# Designing a Three-Dimensional Fit: A Minibinder on a Strand-Rich Protein Surface

Target, a DUF4488 domain-containing protein from Flavobacteriaceae: MRNIYILFLLTFLSVPLSAQNSLVHIPASKTLVGIWKQTGVTNPRTGEIMDVKSGNYKVINADGTYYTFITWGIENPSKDTGIGQYGTYKVTSENTLVENIVQHTVNPMLNGKNSILKFELIDDNTLMMAWSPNTINWVKERWTRLPLSM

Starting binder, an 89-residue minibinder: MNEEFRELIQKFNELREAYEAETDPERKKALLREMAKVVLELLDSAMERFDLPKELGEFKEDFIEVVKKSSGDELRDEIEWYLYTFFMR

Computed backbone of the complex, before any changes:
């Protein structure tokens, strides 16, 4: 907890008049926990992130589980929605985590395997991640927190 | 659900395993050509996932050039790089 003022401001802003009750805000936070939309992928030509419109979402839970879901088709994404993968994760340093992929619905060869990821929260709502199939080449991803109200 | 997409990923995995197990240079070369064909088909699906209308043609042309200029394990690595950036995780 480096910044008591930031925490105070977040708690102040996170209390919408509870009498309204039809909408609950989840405060932005400096944690991995949340629902994230993939907004950047690696450009294979340059190795740099390029902006994308995607139907790829990642849910990171406080209990050490995660899952992704994928919407297919731009015109009717709800018709083509399915789980991409699910598993567990463990943070191993300030900038690394390990996912154990319990099941990958597209690529079953990944079932039961660990994936080491580097990560950085650039701000409360922007998560940069990178994974590597060979520890040499790193595939970079940008994830943007969904602005959900609960 | 895009069952064709899943089938292409499974086909790629089978070809890669076959490539790693193969010792005959001409059979290894043929397996790499089949792996590259699968990636070309998967690149078309990147539009459906990521809305990349301007970039797709450039990626396909660049990938075709890589396939022409590379061989052996180096080419296998380049083929996998294109696959990994969009599809394998």
């Amino acid at each position: 907890m480096r910044n008591i003022y930031i925490l105070f401001l977040l708690t102040f802003l996170s209390v919408p008049l509870s009498a309204q009750n039809s909408l609950v805000h989840i405060p932005a936070s400096k944690t991995l926990v949340g629902i994230w939309k993939q907004t950047g992928v690696t450009n294979p030509r340059t190795g740099e992130i390029m902006d994308v419109k995607s139907g790829n979402y990642k849910v990171i839970n406080a209990d050490g589980t995660y899952y992704t879901f994928i919407t297919w088709g731009i015109e009717n994404p709800s018709k083509d929605t399915g789980i991409g993968q699910y598993g567990t994760y463990k943070v191993t340093s300030e900038n690394t985590l390990v996912e154990n992929i319990v099941q990958h619905t597209v690529n079953p060869m990944l079932n039961g395997k660990n994936s080491i990821l580097k990560f950085e929260l650039i701000d409360d709502n922007t998560l940069m991640m990178a994974w590597s199939p060979n520890t040499i080449n790193w595939v970079k991803e940008r994830w943007t927190r969904l602005p959900l109200s609960m | 659900m895009n069952e064709e997409f899943r089938e292409l990923i499974q086909k790629f995995n089978e070809l890669r395993e076959a490539y790693e197990a193969e010792t005959d240079p001409e059979r290894k070369k043929a397996l790499l050509r089949e792996m590259a064909k699968v990636v070309l088909e998967l690149l078309d699906s990147a539009m459906e996932r990521f809305d990349l209308p301007k970039e797709l043609g450039e990626f396909k042309e660049d990938f075709i050039e890589v396939v022409k200029k590379s061989s052996g394990d180096e080419l296998r690595d380049e083929i996998e790089w294109y696959l990994y950036t969009f599809f394998m995780r």

## The site and the starting contacts

Structures and effects alike were computed, the effects from scoring of the modeled interfaces; nothing was measured by experiment.

The site combined strands and loops, with nonpolar residues (Val41, Pro44, Met50, Val106, Met109, Trp131) set among charged ones (Arg45, Lys53, Glu99). The binder's first helix met the target around Val106 to Met109. Its loop at Phe50 to Leu52 lay along Met50 to Ser54, and its third helix placed Glu58 and Asp62 in salt bridges with the target's Arg45. Its fourth helix ran over Pro44 with Trp81, Tyr82, Thr85 and Phe86, and reached Trp131 with Tyr84. At the end of the chain, Arg89 paired with the target's Glu99. Each variant below was built on the incumbent, the best design so far.

## The fourth helix and the chain end

Scoring of p.Phe59Val + p.Trp81Gln + p.Tyr84Trp + p.Arg89His against the target placed it below the incumbent, which was kept. Phe59, on helix 3, had covered the target's Asn43, Pro44, Arg45 and Met50; valine held only Met50. Trp81 had spanned Thr42, Pro44, Asn137 and Trp138, with a hydrogen bond to the backbone of Pro44, whereas glutamine made only slight contact. Trp84 stayed on the target's Trp131 and Pro133. His89 gave up the salt bridge with Glu99 for hydrogen bonds to Gln38 and Glu141. The loss of aromatic surface at 59 and 81 probably contributed, though the four replacements cannot be separated.

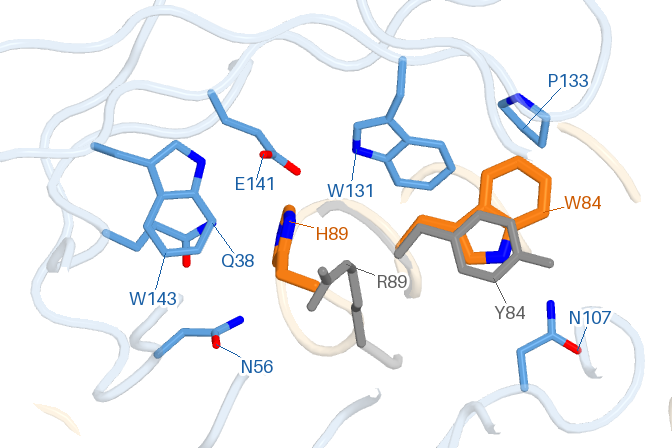
With the old binder laid onto the new pose, p.Tyr84Trp and p.Arg89His are shown with old side chains in gray, new ones in orange and target residues, including Trp131, Pro133 and Glu141, in blue. Throughout, dashed lines are the polar contacts of just the one model drawn; the text goes by what most predictions agree on, which may be fewer bonds.

Once p.Glu48Leu + p.Arg49Ser was in the sequence, affinity was predicted to be lower, and the incumbent stayed. On helix 2, Arg49 had rested on the target's Trp72; serine made only passing contacts there. Residue 48 had little contact either before or after. Serine was probably too small to replace arginine's cover of Trp72.

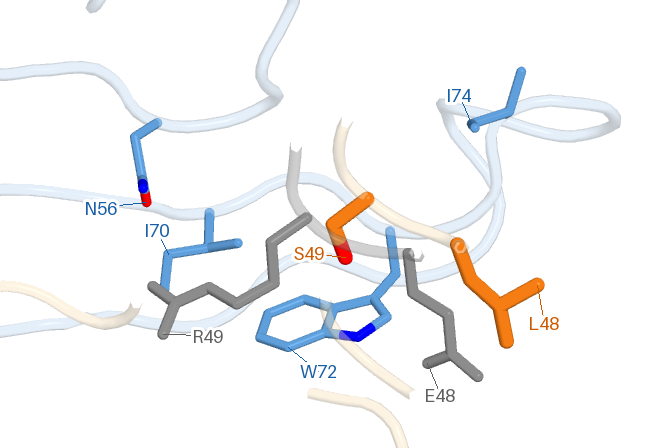
The close-up shows p.Glu48Leu and p.Arg49Ser near the target's Trp72 and Ile74.

p.Phe50Tyr + p.Trp81Asp + p.Tyr84Ala + p.Arg89Asn in the binder: predicted to be a poorer binder than the incumbent, which was retained. Tyr50, in the loop, kept the target's Val52 and Ser54 but lost Val41. Asp81 lost every contact that tryptophan had made. Ala84 kept Trp131 without Pro133, and Asn89 exchanged the Glu99 salt bridge for contacts with Gln38 and Trp143. A small, charged aspartate was probably a poor substitute for tryptophan beside Pro44, but the variant does not isolate it.

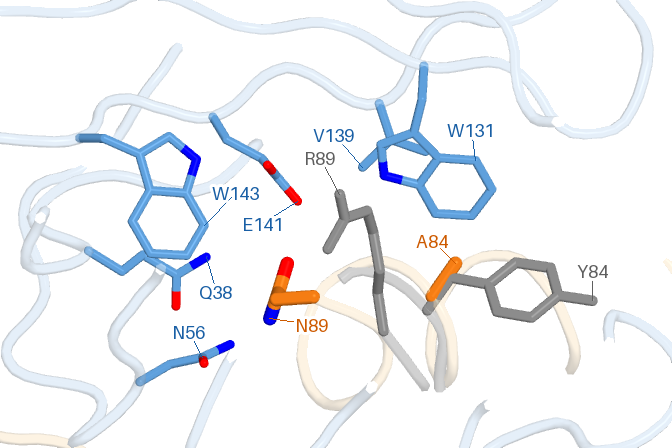
With the old binder laid onto the new pose, p.Tyr84Ala and p.Arg89Asn are shown near the target's Gln38, Trp131 and Glu141.

## The first helix, the loop and the third helix

What was modeled next was p.Arg6Gln + p.Phe50Tyr + p.Phe59Leu + p.Tyr82Phe, and it appeared to impair binding to the target severely; the incumbent was unchanged. On helix 1, Gln6 lost Arg6's contact with the target's Val106. Tyr50 kept its neighbors and added a hydrogen bond to Asn56. Leu59 kept Pro44, Arg45 and Met50 but not Asn43, and Phe82 still met Pro44. These modest changes do not explain so large a predicted loss.

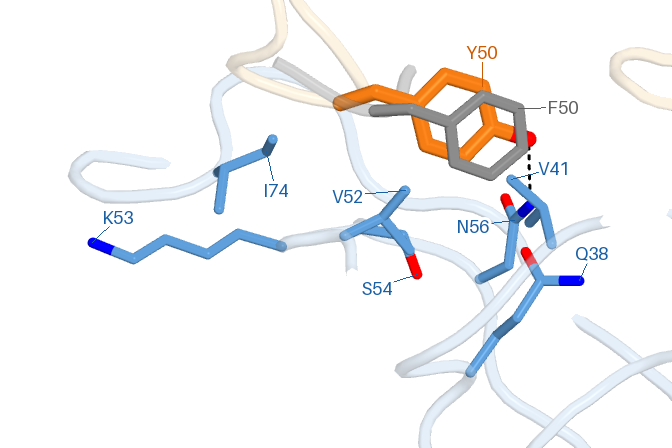
The close-up shows p.Phe50Tyr among the target's Val41, Val52, Ser54 and Asn56.

With p.Arg6Leu + p.Glu58Asn, binding came out weaker in the prediction than for the incumbent, which was kept. Leu6 preserved the contact with the target's Val106. On helix 3, Glu58 had formed a salt bridge with Arg45, and asparagine made no lasting contact. Asparagine carries no charge to pair with the arginine, which probably counted against the variant.

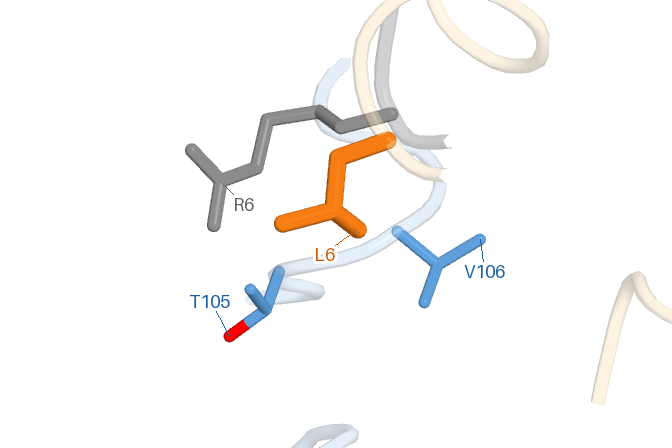
The close-up shows p.Arg6Leu beside the target's Thr105 and Val106.

With p.Phe5Leu + p.Met88Gln made, the binder was predicted to bind the target about equally well, and the incumbent was not replaced. Phe5, on helix 1, had touched the target's Trp72 and Val106; leucine kept only Trp72. Gln88, near the chain end, exchanged a slight contact with Leu110 for slight ones with His104 and Trp131. Leucine's nonpolar side chain may have been an adequate stand-in at position 5.

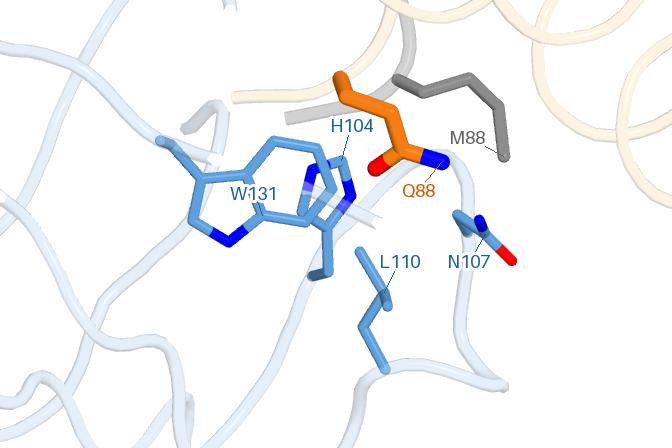
The close-up shows p.Met88Gln near the target's His104, Leu110 and Trp131.

## The surface around Pro44 and Arg45

Scoring of p.Trp81Thr + p.Tyr82Leu against the target placed it below the incumbent, which stayed. Of tryptophan's contacts, Thr81 kept only the target's Pro44, and Leu82 lost tyrosine's contact with that same proline. Nearby, the binder's Glu78 gained a salt bridge with Arg45 while Glu58 lost its own. Threonine was probably too small to cover the area that Trp81 had filled.

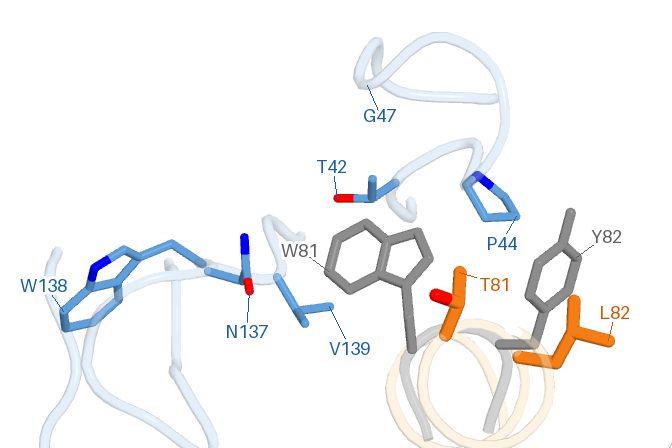
The close-up shows p.Trp81Thr and p.Tyr82Leu near the target's Thr42, Pro44, Asn137 and Trp138.

Once p.Glu58Ile + p.Tyr82Phe was in the sequence, affinity was predicted to be much lower; the incumbent was retained. Ile58 lost the salt bridge with the target's Arg45, and Phe82 lost Pro44. Phe50 and Phe86 also let go of Val41 and Met50, respectively. Uncharged isoleucine could not pair with Arg45, a likely part of the loss.

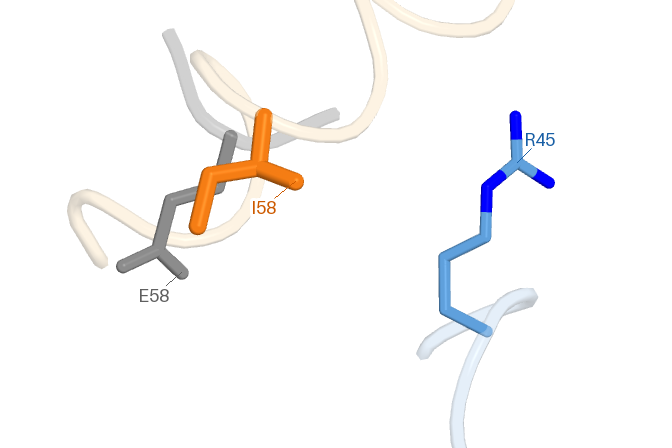
The close-up shows p.Glu58Ile and the target's Arg45.

p.Gln10Asp + p.Phe86Ala in the binder: predicted to be a far poorer binder than the incumbent, which was kept. Phe86, on helix 4, had lain against the target's Pro44 and Met50; alanine reached neither. Asp10, on helix 1, lost a slight contact with Pro108. The binder's Phe50 also moved from Val41 and Val52 to Trp72. The loss of the phenylalanine ring was probably costly.

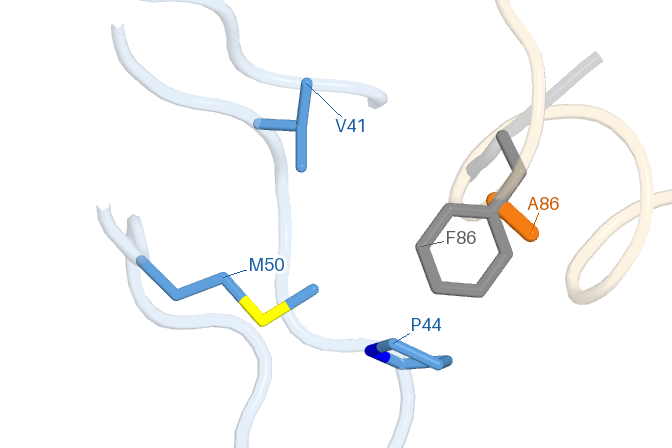
The close-up shows p.Phe86Ala near the target's Val41, Pro44 and Met50.

## The surface around Trp131

What was modeled here was p.Glu48Asp + p.Glu58Ile + p.Tyr84Arg + p.Arg89Asn, and it appeared to impair binding to the target severely, leaving the incumbent in place. The whole pose shifted. Asp48 lost its slight contacts, Ile58 lost the salt bridge with the target's Arg45, and Asn89 replaced the one with Glu99 by a hydrogen bond to Glu141. Arg84 kept Trp131 but not Pro133. Losing two charge pairs probably hurt, although the shift clouds the cause.

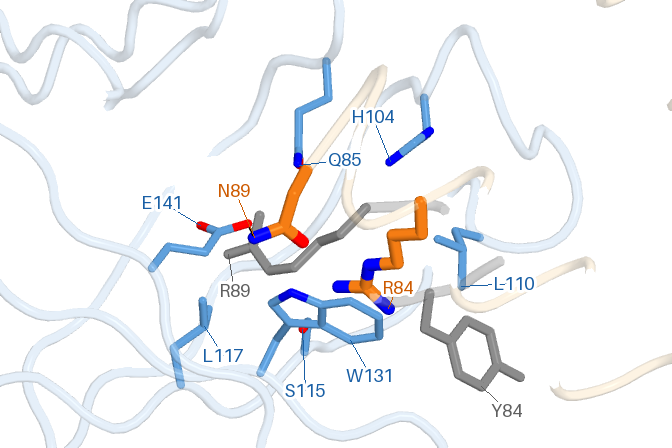
The close-up shows p.Tyr84Arg and p.Arg89Asn near the target's Trp131 and Glu141.

With p.Tyr84Ala + p.Thr85Val, binding came out stronger in the prediction than for the incumbent, so both replacements were carried forward in a new incumbent. On helix 4, Ala84 kept the target's Trp131 but lost Pro133, and Val85 kept Thr42 but lost Pro44. On helix 1, Asn13 exchanged its hydrogen bond to Asn107 for one to the backbone of Val106, while Arg16 gained a hydrogen bond to Asn107 and contact with Met109. These gains by Arg16 may have outweighed the thinner contacts on helix 4; the two replacements were not separated.

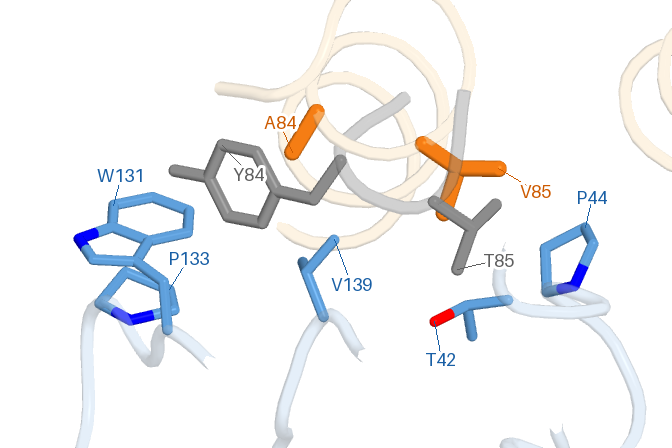
The close-up shows p.Tyr84Ala and p.Thr85Val near the target's Thr42, Pro44, Trp131 and Pro133.

With p.Arg16His + p.Arg49Asn + p.Ala84Met + p.Phe87Tyr made, the binder was predicted to bind the target worse, and the incumbent stayed. The pose shifted. His16 lost both Asn107 and Met109. Asn49 gained contact with the target's Trp72, Met84 added Pro133 and Val139 to Trp131, and Tyr87 kept Val106. The gains evidently did not compensate, perhaps because of what was lost at position 16.

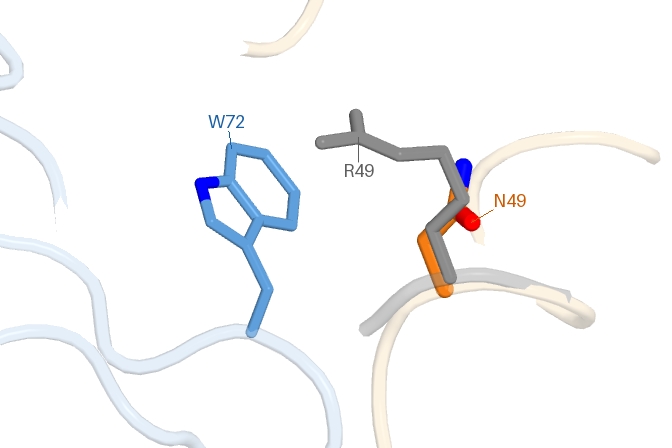
With the old binder laid onto the new pose, p.Arg49Asn is shown beside the target's Trp72.

## The Asn107 to Met109 end

Scoring of p.Arg16Leu + p.Glu55Leu against the target placed it below the incumbent, which was retained. Leu16 lost the hydrogen bond to the target's Asn107 and the contact with Met109. Leu55, on helix 3, gained only a slight contact with Met50. The pose shifted, and Arg6 and Asn13 formed new hydrogen bonds to the backbone of Thr105 and to Asn107. The loss of both Arg16 contacts was probably a cost.

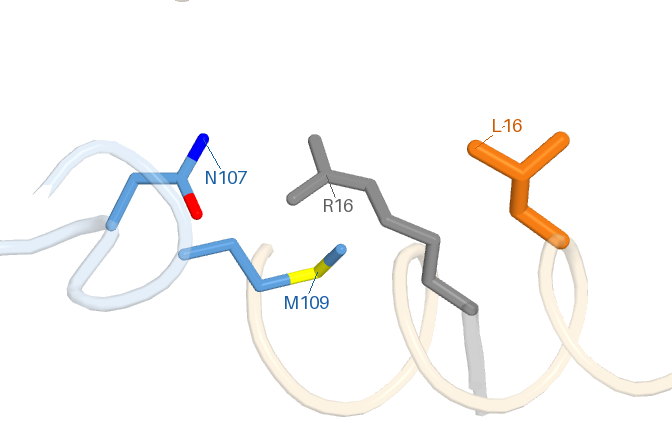
The close-up shows p.Arg16Leu near the target's Asn107 and Met109.

Once p.Phe5Trp + p.Ala84Leu + p.Phe87Asp + p.Arg89Gln was in the sequence, affinity was predicted to be lower, and the incumbent was kept. Trp5 still had only slight contact with the target's Val106. Leu84 added Pro133 and Val139, but Asp87 weakened contact with Val106, and Gln89 lost both Glu99 and Trp131. In the shifted pose, Arg16 also lost its contacts. Uncharged glutamine could not keep the salt bridge with Glu99, a probable contributor.

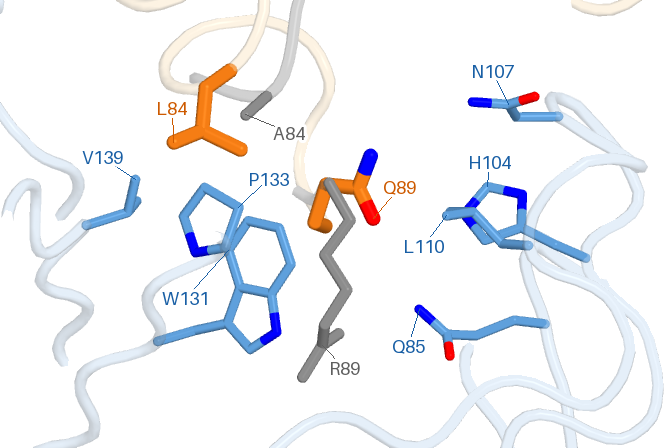
The close-up shows p.Ala84Leu and p.Arg89Gln near the target's Gln85, Trp131, Pro133 and Val139.

## The face from Pro44 to Val139

p.Arg16Met + p.Asp51Gly + p.Phe59Asn + p.Trp81Phe in the binder: predicted to be a far poorer binder than the incumbent, which stayed. Met16 kept the target's Met109 without the hydrogen bond to Asn107. Gly51, in the loop, had only slight contact, as aspartate had. Asn59 gained a hydrogen bond to Asn43 but lost Met50. Phe81 kept Pro44 and Val139 but lost Thr42, Asn137, Trp138 and the hydrogen bond to the backbone of Pro44. Polar asparagine was probably a poor match for Met50, though the blame cannot be apportioned.

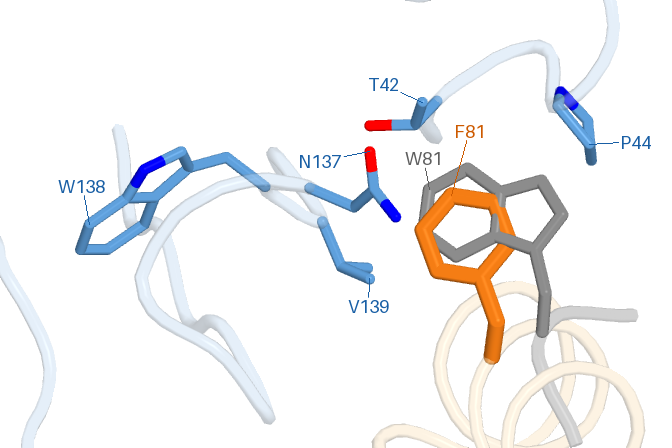
The close-up shows p.Trp81Phe near the target's Pro44, Asn137, Trp138 and Val139.

What was modeled in this case was p.Ile9Val + p.Ser45Tyr + p.Asp77Tyr + p.Trp81Tyr, and it appeared to enhance binding to the target; all four replacements entered the new incumbent. Val9, on helix 1, kept the target's Val106 and added Pro108. Tyr45, on helix 2, made no lasting contact, as serine had made none. On helix 4, Tyr77 gained Pro133, Asn134 and Asn137, with a hydrogen bond to Asn137, where aspartate had touched nothing. Tyr81 kept Pro44, Asn137 and Val139 but lost Trp81's hydrogen bond to the backbone of Pro44. Tyr77, both aromatic and able to hydrogen bond, probably helped, but no replacement was tested alone.

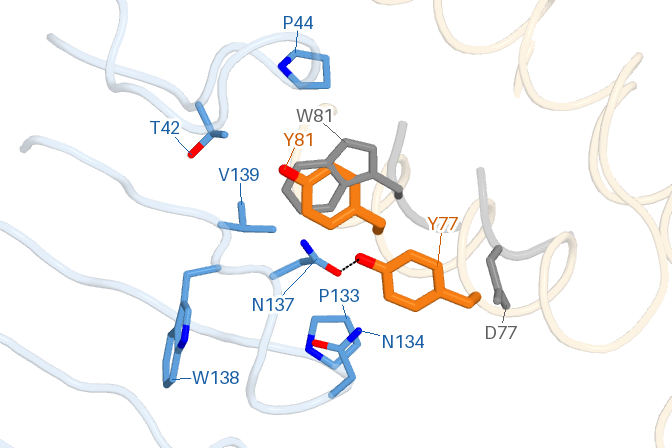
The close-up shows p.Asp77Tyr and p.Trp81Tyr near the target's Pro44, Pro133, Asn134, Asn137 and Val139.

## The complete interface

That last incumbent was the best design overall and was predicted to bind better than the starting one. It carried p.Ile9Val, p.Ser45Tyr, p.Asp77Tyr, p.Trp81Tyr, p.Tyr84Ala and p.Thr85Val.

Final binder: MNEEFRELVQKFNELREAYEAETDPERKKALLREMAKVVLELLDYAMERFDLPKELGEFKEDFIEVVKKSSGDELRYEIEYYLAVFFMR

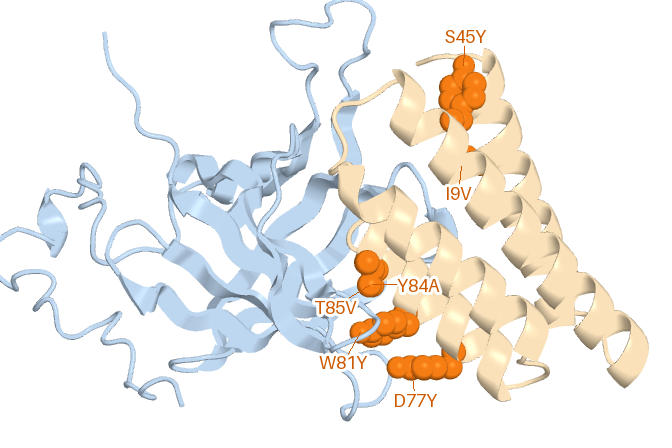
The whole final complex is shown with the target in pale blue, the binder in pale orange and the side chains that differ from the start as orange spheres.

## What this target wants from a binder

The predictions favored a broad nonpolar and aromatic face with a few well-placed charges. Because replacements always came in groups, these lessons are tendencies, not proofs.

At binder position 81, facing the target's Pro44 and Asn137, they favored a large aromatic side chain able to hydrogen bond. Tryptophan and tyrosine served in incumbents; glutamine, aspartate, threonine and phenylalanine appeared only in poorer variants. Tyrosine at 77 extended this face. At 59, phenylalanine suited Pro44 and Met50 better than valine, leucine or asparagine seemed to.

At 84, beside Trp131, more contact was not better: alanine was in both improved designs, though also in one poorer variant, while tryptophan, arginine, methionine and leucine were only in poorer ones.

Arg89 merited keeping for its salt bridge with Glu99; histidine, asparagine and glutamine all lost it. Arg16 was best left to reach Met109. An acid facing Arg45 also looked useful: Asp62 filled that role in the final design, while losing Glu58 accompanied poorer predictions.

What to avoid, then, is small or charged side chains at 81, polar ones at 59, and uncharged substitutes at 89. The value of Tyr45, which touches nothing on the target, remains open.